# Side-chain requirements for a minibinder against a Pacificimonas phosphatase

The site studied here, on a protein-tyrosine-phosphatase from Pacificimonas, posed a problem of mixed chemistry. Its loops and short helical stretches placed carboxylates beside exposed tyrosines and leucines, so a binder had to cover nonpolar surface without stripping charged groups of their hydrogen-bond partners. All structures, and all judgements of whether binding improved, weakened or held steady, came from computation rather than measurement.

Target sequence: MPPVRVLFVCLGNICRSPVAEAMFRARAAEADLDVHVESAGTQDYHVGEEPQPGSQKVATAAGLDMARKRARQIETEDFRRFTHIIALDEDNMDVLRQRAPEDSTATVQRLMFYSDRSEEHVLDPYGLDDDAFQTMFEQLESGITGLVADLKQAH

Starting binder, 69 residues: GRLRRELLKFLDKQYKNLNKINKEMLKKISKYAASKEDAKRLKRELQKVYYRAKHAILAAFDFVRENIP

Folding the sequences together gives this model.
């Protein structure tokens, strides 16, 4: 099996996808999956910034490590470097469809596709309070649990 | 300059306000929809509207960044 390399993509890489990255890394390790994981934004608005405080708060409460995470923008080479590129909402998915090169072999999918929850997209909590970041976290957890299970089955 | 800063500040506020509207509407749909299936359908339709509005705000950000020093 080729190695699994996962990229989580949201708008700015400061709220949702940094938490997704840290959570997936932890859950894949618990499941004995040998994976590589990163996260990126569709936009460059926040490049170089650390995750938003609300994201740091929910990650810390869950024991997840984001200490070194800094925002970056997705690059065309990511479609060649990663086996799975996971969008967190509809806008992210649209950008990925537009940017994917013709020779891309990466699986491009929404995270909530793997979830048992009815929501199709992860809530964008930017500008919102702690309960929105908690909702985001629960959505990420559900989707990532399903993604890890899917990757284990494809082993 | 000042124009760029004021327009970006205004657009940031609109983006935050859109997210607040979206979250509140999703909450009310969950609470008051006639059935679980109606709630799911209404939320899906609302998300289409939300992403159209979000795209408009992001396009305005791009306009300012590209055209206003």
């Amino acid at each position: 099996m080729p190695p699994v390399r996962v990229l989580f993509v949201c708008l700015g890489n400061i709220c949702r996808s940094p938490v997704a990255e840290a959570m997936f890394r932890a859950r894949a390790a618990e499941a004995d999956l040998d994976v590589h994981v990163e996260s990126a934004g569709t936009q460059d608005y926040h490049v170089g910034e650390e995750p938003q405080p609300g994201s740091q708060k929910v990650a810390t409460a869950a024991g997840l490590d984001m200490a070194r995470k800094r925002a970056r923008q997705i690059e065309t080479e990511d479609f060649r470097r990663f086996t799975h590129i996971i969008a967190l909402d509809e806008d992210n998915m649209d950008v990925l469809r537009q940017r994917a090169p013709e020779d891309s072999t990466a699986t491009v999918q929404r995270l909530m596709f793997y979830s048992d929850r009815s929501e199709e997209h992860v809530l964008d909590p930017y500008g919102l309070d702690d309960d929105a970041f908690q909702t985001m976290f629960e959505q990420l957890e559900s989707g990532i649990t399903g993604l890890v299970a899917d990757l284990k089955q494809a082993h | 300059g000042r124009l760029r800063r004021e327009l970006l500040k205004f657009l940031d506020k609109q983006y935050k306000n859109l997210n607040k509207i979206n979250k509140e509407m999703l909450k009310k749909i969950s609470k008051y929809a006639a059935s679980k299936e109606d709630a799911k359908r209404l939320k899906r339709e609302l998300q289409k509207v939300y992403y159209r509005a979000k795209h408009a705000i992001l396009a305005a950000f791009d306009f300012v960044r590209e055209n206003i020093p």

The binder met the target with two helices. Each candidate carried a pair of mutations and was compared with the parent sequence, meaning the best design up to that point. Mutated positions always belong to the binder, and the residues they contact belong to the target.

## The Tyr126 loop, the acidic patch and Tyr45

The first candidate combined D12Y and K20R on helix 1, where Asp12 had hydrogen-bonded to and rested against target Tyr126, and Lys20 had lain on Leu128. Predicted affinity fell sharply. No reliable binding arrangement emerged, so contacts could not explain the loss.

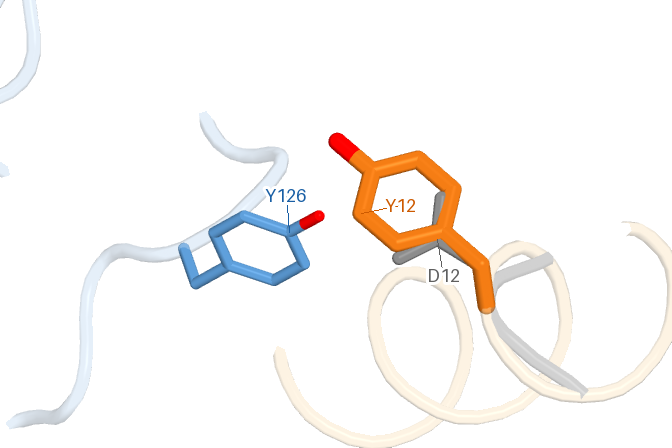
D12Y beside target Tyr126, with the variant laid onto the earlier pose; close-ups show the old side chain in gray, the new in orange and target residues in blue. Only one of the repeated predictions is pictured each time, with dashes for its possible hydrogen bonds; the description keeps to bonds found in a majority of the models.

On helix 2, Y51R replaced a tyrosine lying across target Asp89, Glu90, Asp91 and His121, and F61I a phenylalanine that grazed Tyr45. This candidate ranked better and became the parent sequence. Arg51 formed salt bridges with Asp91 and Asp94, while Ile61 packed against Tyr45. Binder Lys54 also paired with Asp91, leaving Asp124 and the repulsion of target Arg16. A cation plausibly suited this acidic patch, although the gain could not be divided between the mutations.

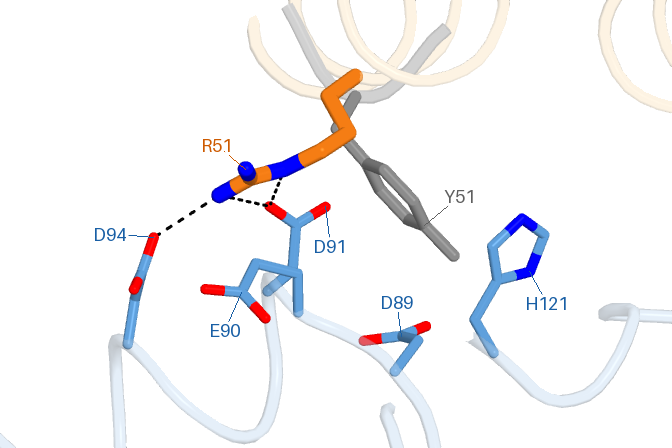
Y51R among target Asp89, Glu90, Asp91, Asp94 and His121.

Farther along helix 2, D62H and R65I altered an aspartate hydrogen-bonded to target Tyr45 and an arginine that lay on the same ring and paired with Asp44. The candidate scored far below its parent. His62 bonded to Gln43 instead, and Ile65 scarcely reached Tyr45, suggesting that the polar links to Asp44 and Tyr45 had helped secure this end.

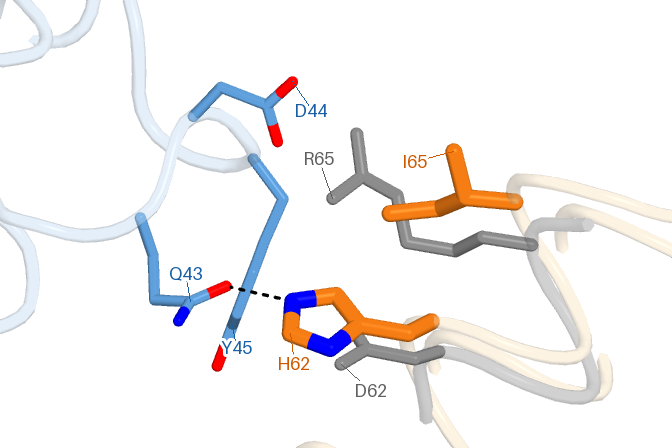
R65I and D62H near target Gln43, Asp44 and Tyr45.

## Around Leu11, His121 and Tyr126

Y15F and Q47W involved both helices. Tyr15 had packed against target Leu11 and Tyr126 and hydrogen-bonded to Asp124, while Gln47 had touched and bonded to His121. Predicted affinity rose, and both mutations were carried forward. Phe15 kept the packing without the hydroxyl, and Trp47 spread over Asp89, Glu90, Asp91 and His121. The broad indole may have supplied the gain, with the bond to Asp124 apparently dispensable.

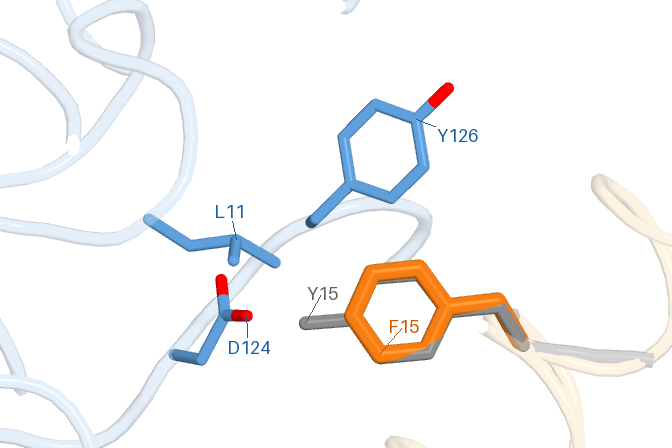
Y15F with target Leu11, Asp124 and Tyr126.

Next, K16M changed a lysine lying along target Tyr126 and Gly127, and W47S removed the new indole from the surface around His121. The pair ranked far worse. Met16 preserved the lysine's contacts, whereas Ser47 only brushed His121, making lost tryptophan packing the likelier cause.

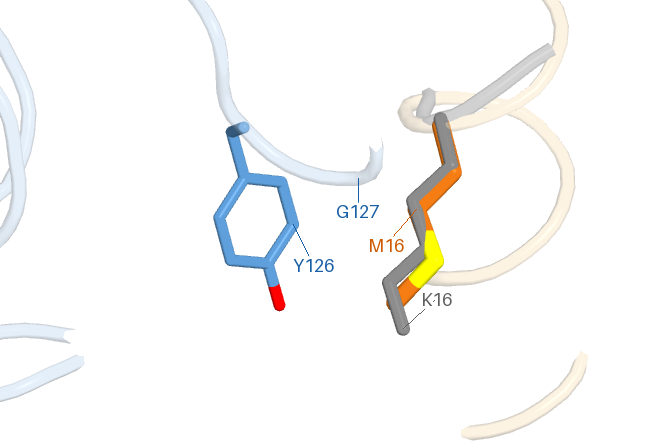
K16M against target Tyr126 and Gly127.

R51E and R65A replaced the arginines paired with target Asp91 and Asp94, and with Asp44, respectively. Predicted affinity fell. Glu51 hydrogen-bonded to the Asp91 backbone but brought negative charge close to both aspartates, and Ala65 made no lasting contact. Repulsion and lost salt bridges probably both contributed.

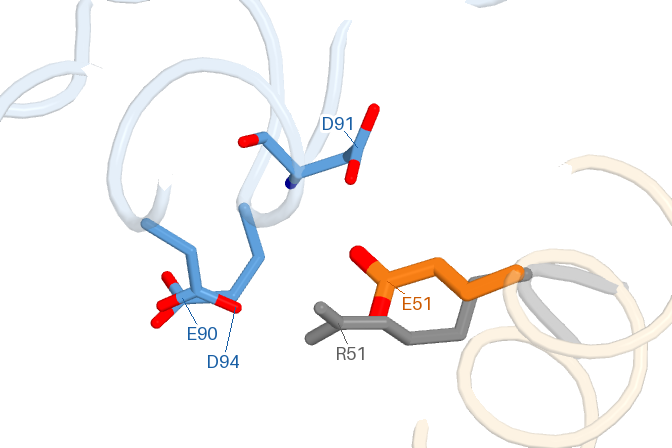
R51E facing target Glu90, Asp91 and Asp94.

K16I revisited the contact with target Tyr126 and Gly127, together with L58F, whose leucine had packed against Leu11 and Tyr45. The ranking was essentially unchanged, and the parent was retained. Both replacements kept their partners, although binder Phe15 lost Leu11. Position 16 therefore seemed to need a packing surface more than a charge.

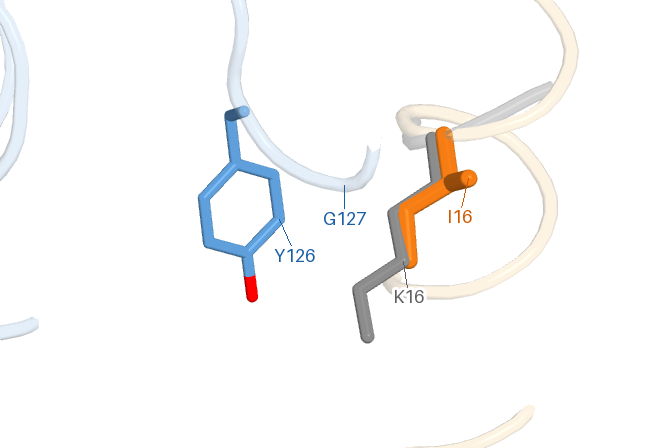
K16I alongside target Tyr126 and Gly127.

F15H and N19Y changed the ring resting on target Leu11 and Tyr126, and an asparagine that bonded to the Tyr126 backbone and touched Leu128. This candidate scored far below the parent. The binder adopted a different pose, with His15 on Leu128 and Tyr19 against Leu123, Leu128 and Ala132, hydrogen-bonding to Asp131 and Thr135. These new contacts evidently did not compensate for losing the original hold on Tyr126.

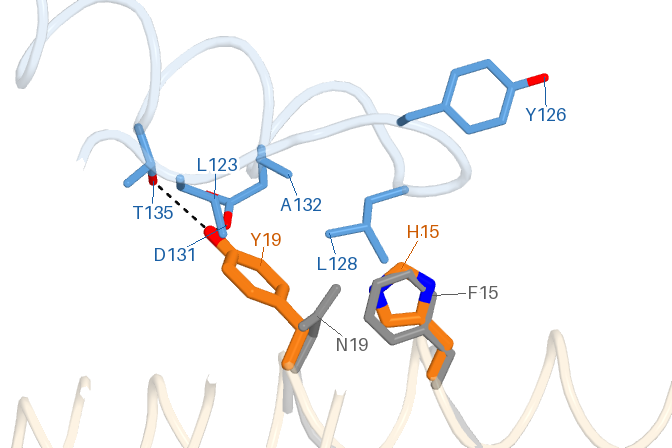
N19Y and F15H near target Leu123, Tyr126, Leu128, Asp131, Ala132 and Thr135, with the old binder laid onto the new pose.

## Leu128 and its surroundings

K23Y replaced a helix 1 lysine that touched target Leu128 and Ala132 and paired with Asp131; D38E changed a helix 2 residue with no stable contact. The candidate scored above its parent and succeeded it. Tyr23 fitted against Leu123, Leu128, Asp131, Ala132 and Thr135, hydrogen-bonding to Thr135 and to both the side chain and backbone of Asp131. Binder Lys27 took over the salt bridge. Since Glu38 stayed out of contact, the likely source of the gain was tyrosine, whose ring and hydroxyl matched this partly nonpolar, partly polar surface.

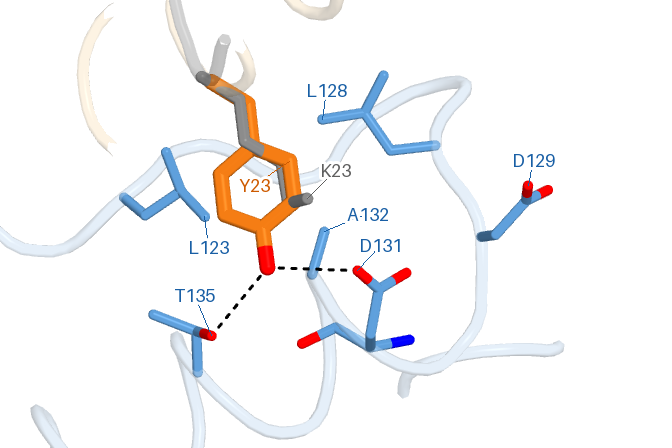
K23Y with target Leu123, Leu128, Asp129, Asp131, Ala132 and Thr135.

N22Y enlarged a helix 1 residue that just reached target Leu123, and K48D reversed a charge on helix 2 that had no regular partner. Predicted affinity held level, so neither was kept. Tyr22 packed against Leu123 and Asp48 remained free; extra contact at this margin apparently added little.

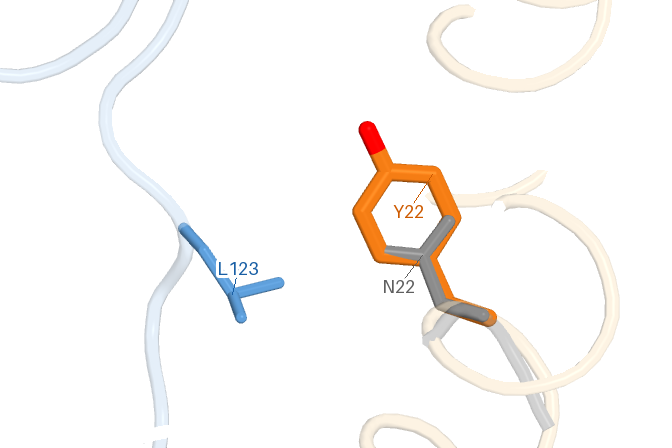
N22Y next to target Leu123.

N19S shortened the asparagine bonded to the backbone of target Tyr126, while K40R altered a helix 2 lysine skimming Ser118 and Glu120. Predicted affinity dropped steeply. Arg40 packed against Ser118, and Ser19 still touched Leu128, but the backbone bond disappeared, as did the contact of binder Leu58 with Leu11. Serine was probably too short to replace the amide.

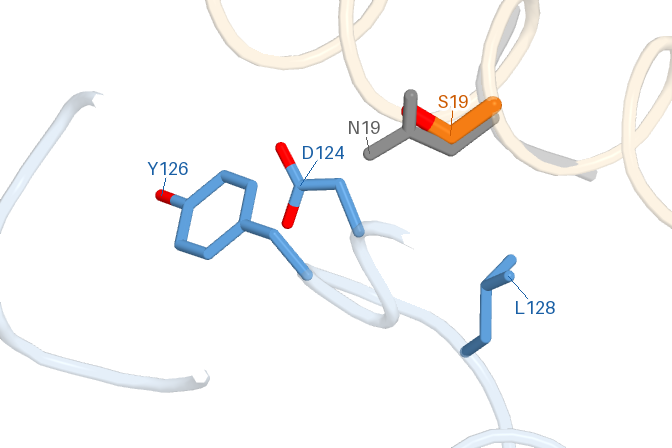
N19S near target Asp124, Tyr126 and Leu128.

N19F changed that same asparagine, this time with Y23R at the tyrosine spanning target Leu123 to Thr135. The result ranked far worse. Phe19 lay against Asp124, Tyr126 and Leu128 but could not form the backbone bond. Arg23 paired with Asp131 and bonded to Thr135, yet lost Ala132. Every replacement of Asn19 had forfeited the same bond and accompanied a large decline, pointing to its importance, although none was tested alone.

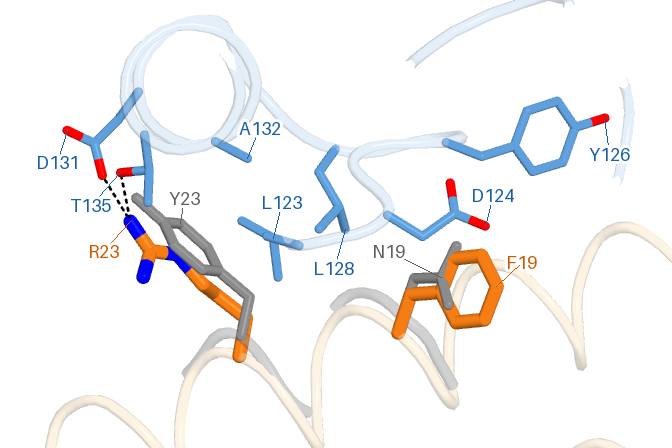
Y23R and N19F with target Leu123, Asp124, Tyr126, Leu128, Asp131, Ala132 and Thr135.

K16Y placed a ring where lysine had touched target Tyr126 and Gly127, and R65M removed the arginine contacting Asp44 and Tyr45. The candidate scored well below the parent, by a large margin. Tyr16 kept the lysine's partners, but Met65 lost steady contact. This implicated Arg65, as the earlier isoleucine and alanine variants had, without excluding a cost from the bulkier Tyr16.

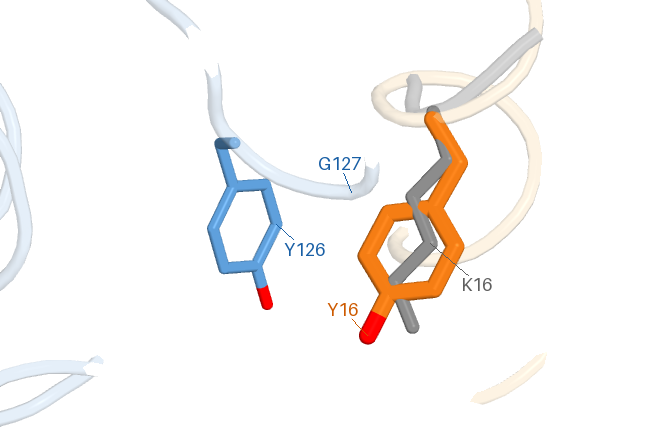
K16Y beside target Tyr126 and Gly127.

## Around Asp91 and Asp131

R51Y restored the starting tyrosine and K54N neutralized a nearby lysine; both parent residues had formed salt bridges with target Asp91, and Arg51 also with Asp94. Predicted affinity declined. Asn54 hydrogen-bonded to Asp91, and Tyr51 regained its old contacts and bonded to the Glu90 backbone, while binder Trp47 lost Asp89, Glu90 and Asp91. The two rings may have competed for one surface, compounding the loss of positive charge.

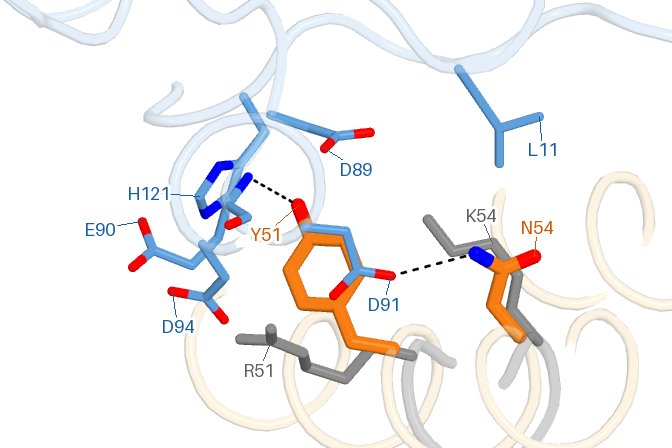
R51Y and K54N with target Leu11, Asp89, Glu90, Asp91, Asp94 and His121.

D12S changed the aspartate bonded to target Tyr126, and Y23E the tyrosine bonded to Asp131 and Thr135. This pair ranked far worse. Ser12 kept the hydrogen bond but not the packing. Glu23 retained only Leu128 and sat near Asp129, and binder Lys27 lost its salt bridge. Charge repulsion probably aggravated the loss of the ring.

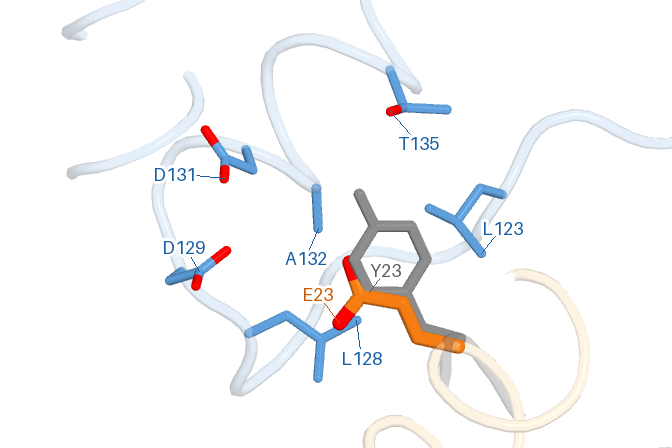
Y23E near target Leu123, Leu128, Asp129, Asp131, Ala132 and Thr135.

Y23L and W47H shrank the aromatic residues covering the target's Leu128 and His121 regions, respectively. The candidate scored below its parent. Leu23 touched only Leu128, and His47 only His121, to which it hydrogen-bonded. Neither smaller side chain seemed able to span its site.

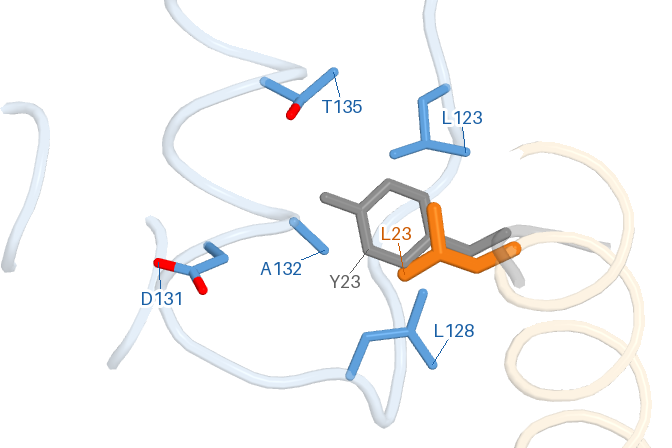
Y23L with target Leu123, Leu128, Asp131, Ala132 and Thr135.

K20H altered the lysine on target Leu128, and H55Q a helix 2 histidine that touched and hydrogen-bonded to Asp91. Predicted affinity barely moved, and the parent stood. His20 made only slight contact, while Gln55 preserved the hydrogen bond, suggesting some latitude at both positions.

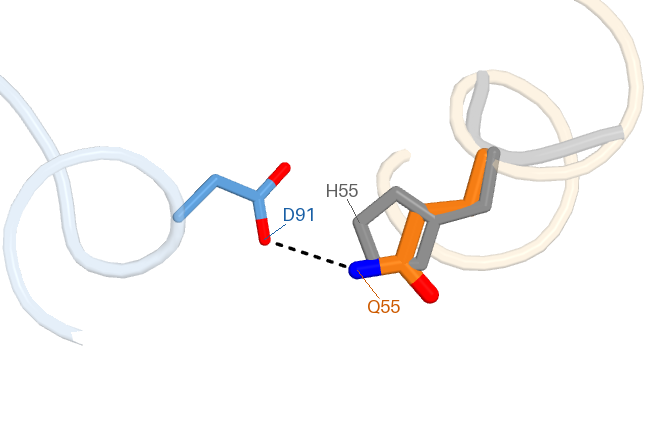
H55Q beside target Asp91.

Y23K returned the starting lysine to the site around target Leu128 and Asp131, alongside Y50K at a helix 2 residue that grazed Asp124. The candidate ranked worse. Lys50 remained equally marginal. Lys23 paired with Asp131, but binder Lys27 ceased to, and contact with Leu123 and Thr135 vanished. The tyrosine had presumably been more valuable because it let both the ring and Lys27 engage.

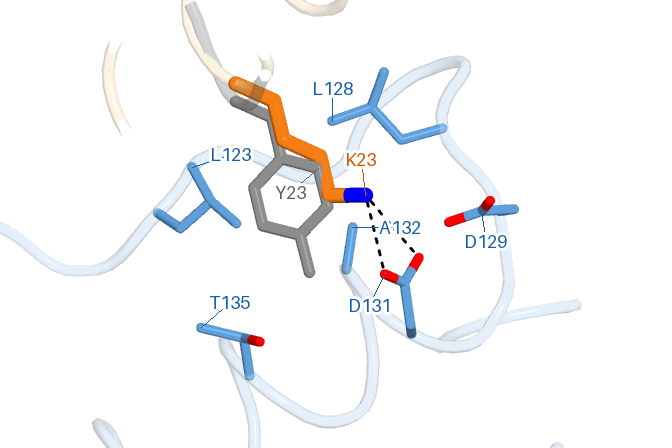
Y23K among target Leu123, Leu128, Asp129, Asp131, Ala132 and Thr135.

Y23K was also combined with D12V, which replaced the aspartate bonded to target Tyr126. Predicted affinity again fell. Val12 packed against Tyr126 without a hydrogen bond, and Lys23 once more took Asp131 from binder Lys27. The similar decline with different partner mutations pointed to position 23 and left the cost of D12V uncertain.

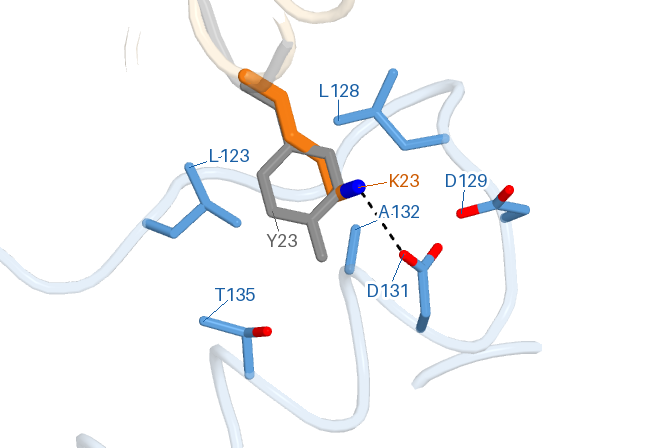
Y23K, from the candidate carrying D12V, with target Leu123, Leu128, Asp129, Asp131, Ala132 and Thr135.

## What the site asks of a binder

The best design was the candidate that introduced K23Y and D38E, and it also carried Y15F, Q47W, Y51R and F61I. It ranked far better than the starting binder, with a confidently predicted interface.

Final sequence: GRLRRELLKFLDKQFKNLNKINYEMLKKISKYAASKEEAKRLKRELWKVYRRAKHAILAAIDFVRENIP

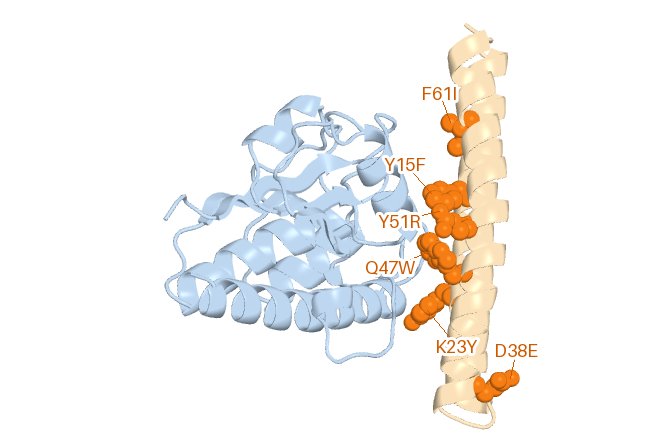
The final complex, with the target in pale blue, the binder in pale orange and side chains that differ from the start as orange spheres.

On binder helix 1, the predictions favored tyrosine at 23, to cover target Leu123, Leu128 and Ala132 while bonding to Asp131 and Thr135, with Lys27 supplying the salt bridge. They favored asparagine at 19 for the target's Tyr126 backbone, phenylalanine at 15 against Leu11 and Tyr126, and retention of Asp12, although the evidence there was weaker.

On helix 2, they favored tryptophan at 47 over target His121, positive charge at 51 and 54 facing the Asp91 patch, and arginine at 65 for Asp44 and Tyr45. Binder Leu58, Ile61 and Asp62 completed the contact with Tyr45. Positions 16, 20, 22, 48, 55 and 58 each tolerated at least one replacement.

The predictions disfavored acidic residues at 23 or 51, smaller side chains at 23 or 47, neutral ones at 65, and replacements of Asn19 that gave up its backbone hydrogen bond. Because mutations were always made in pairs, these assignments to single positions remained inferences.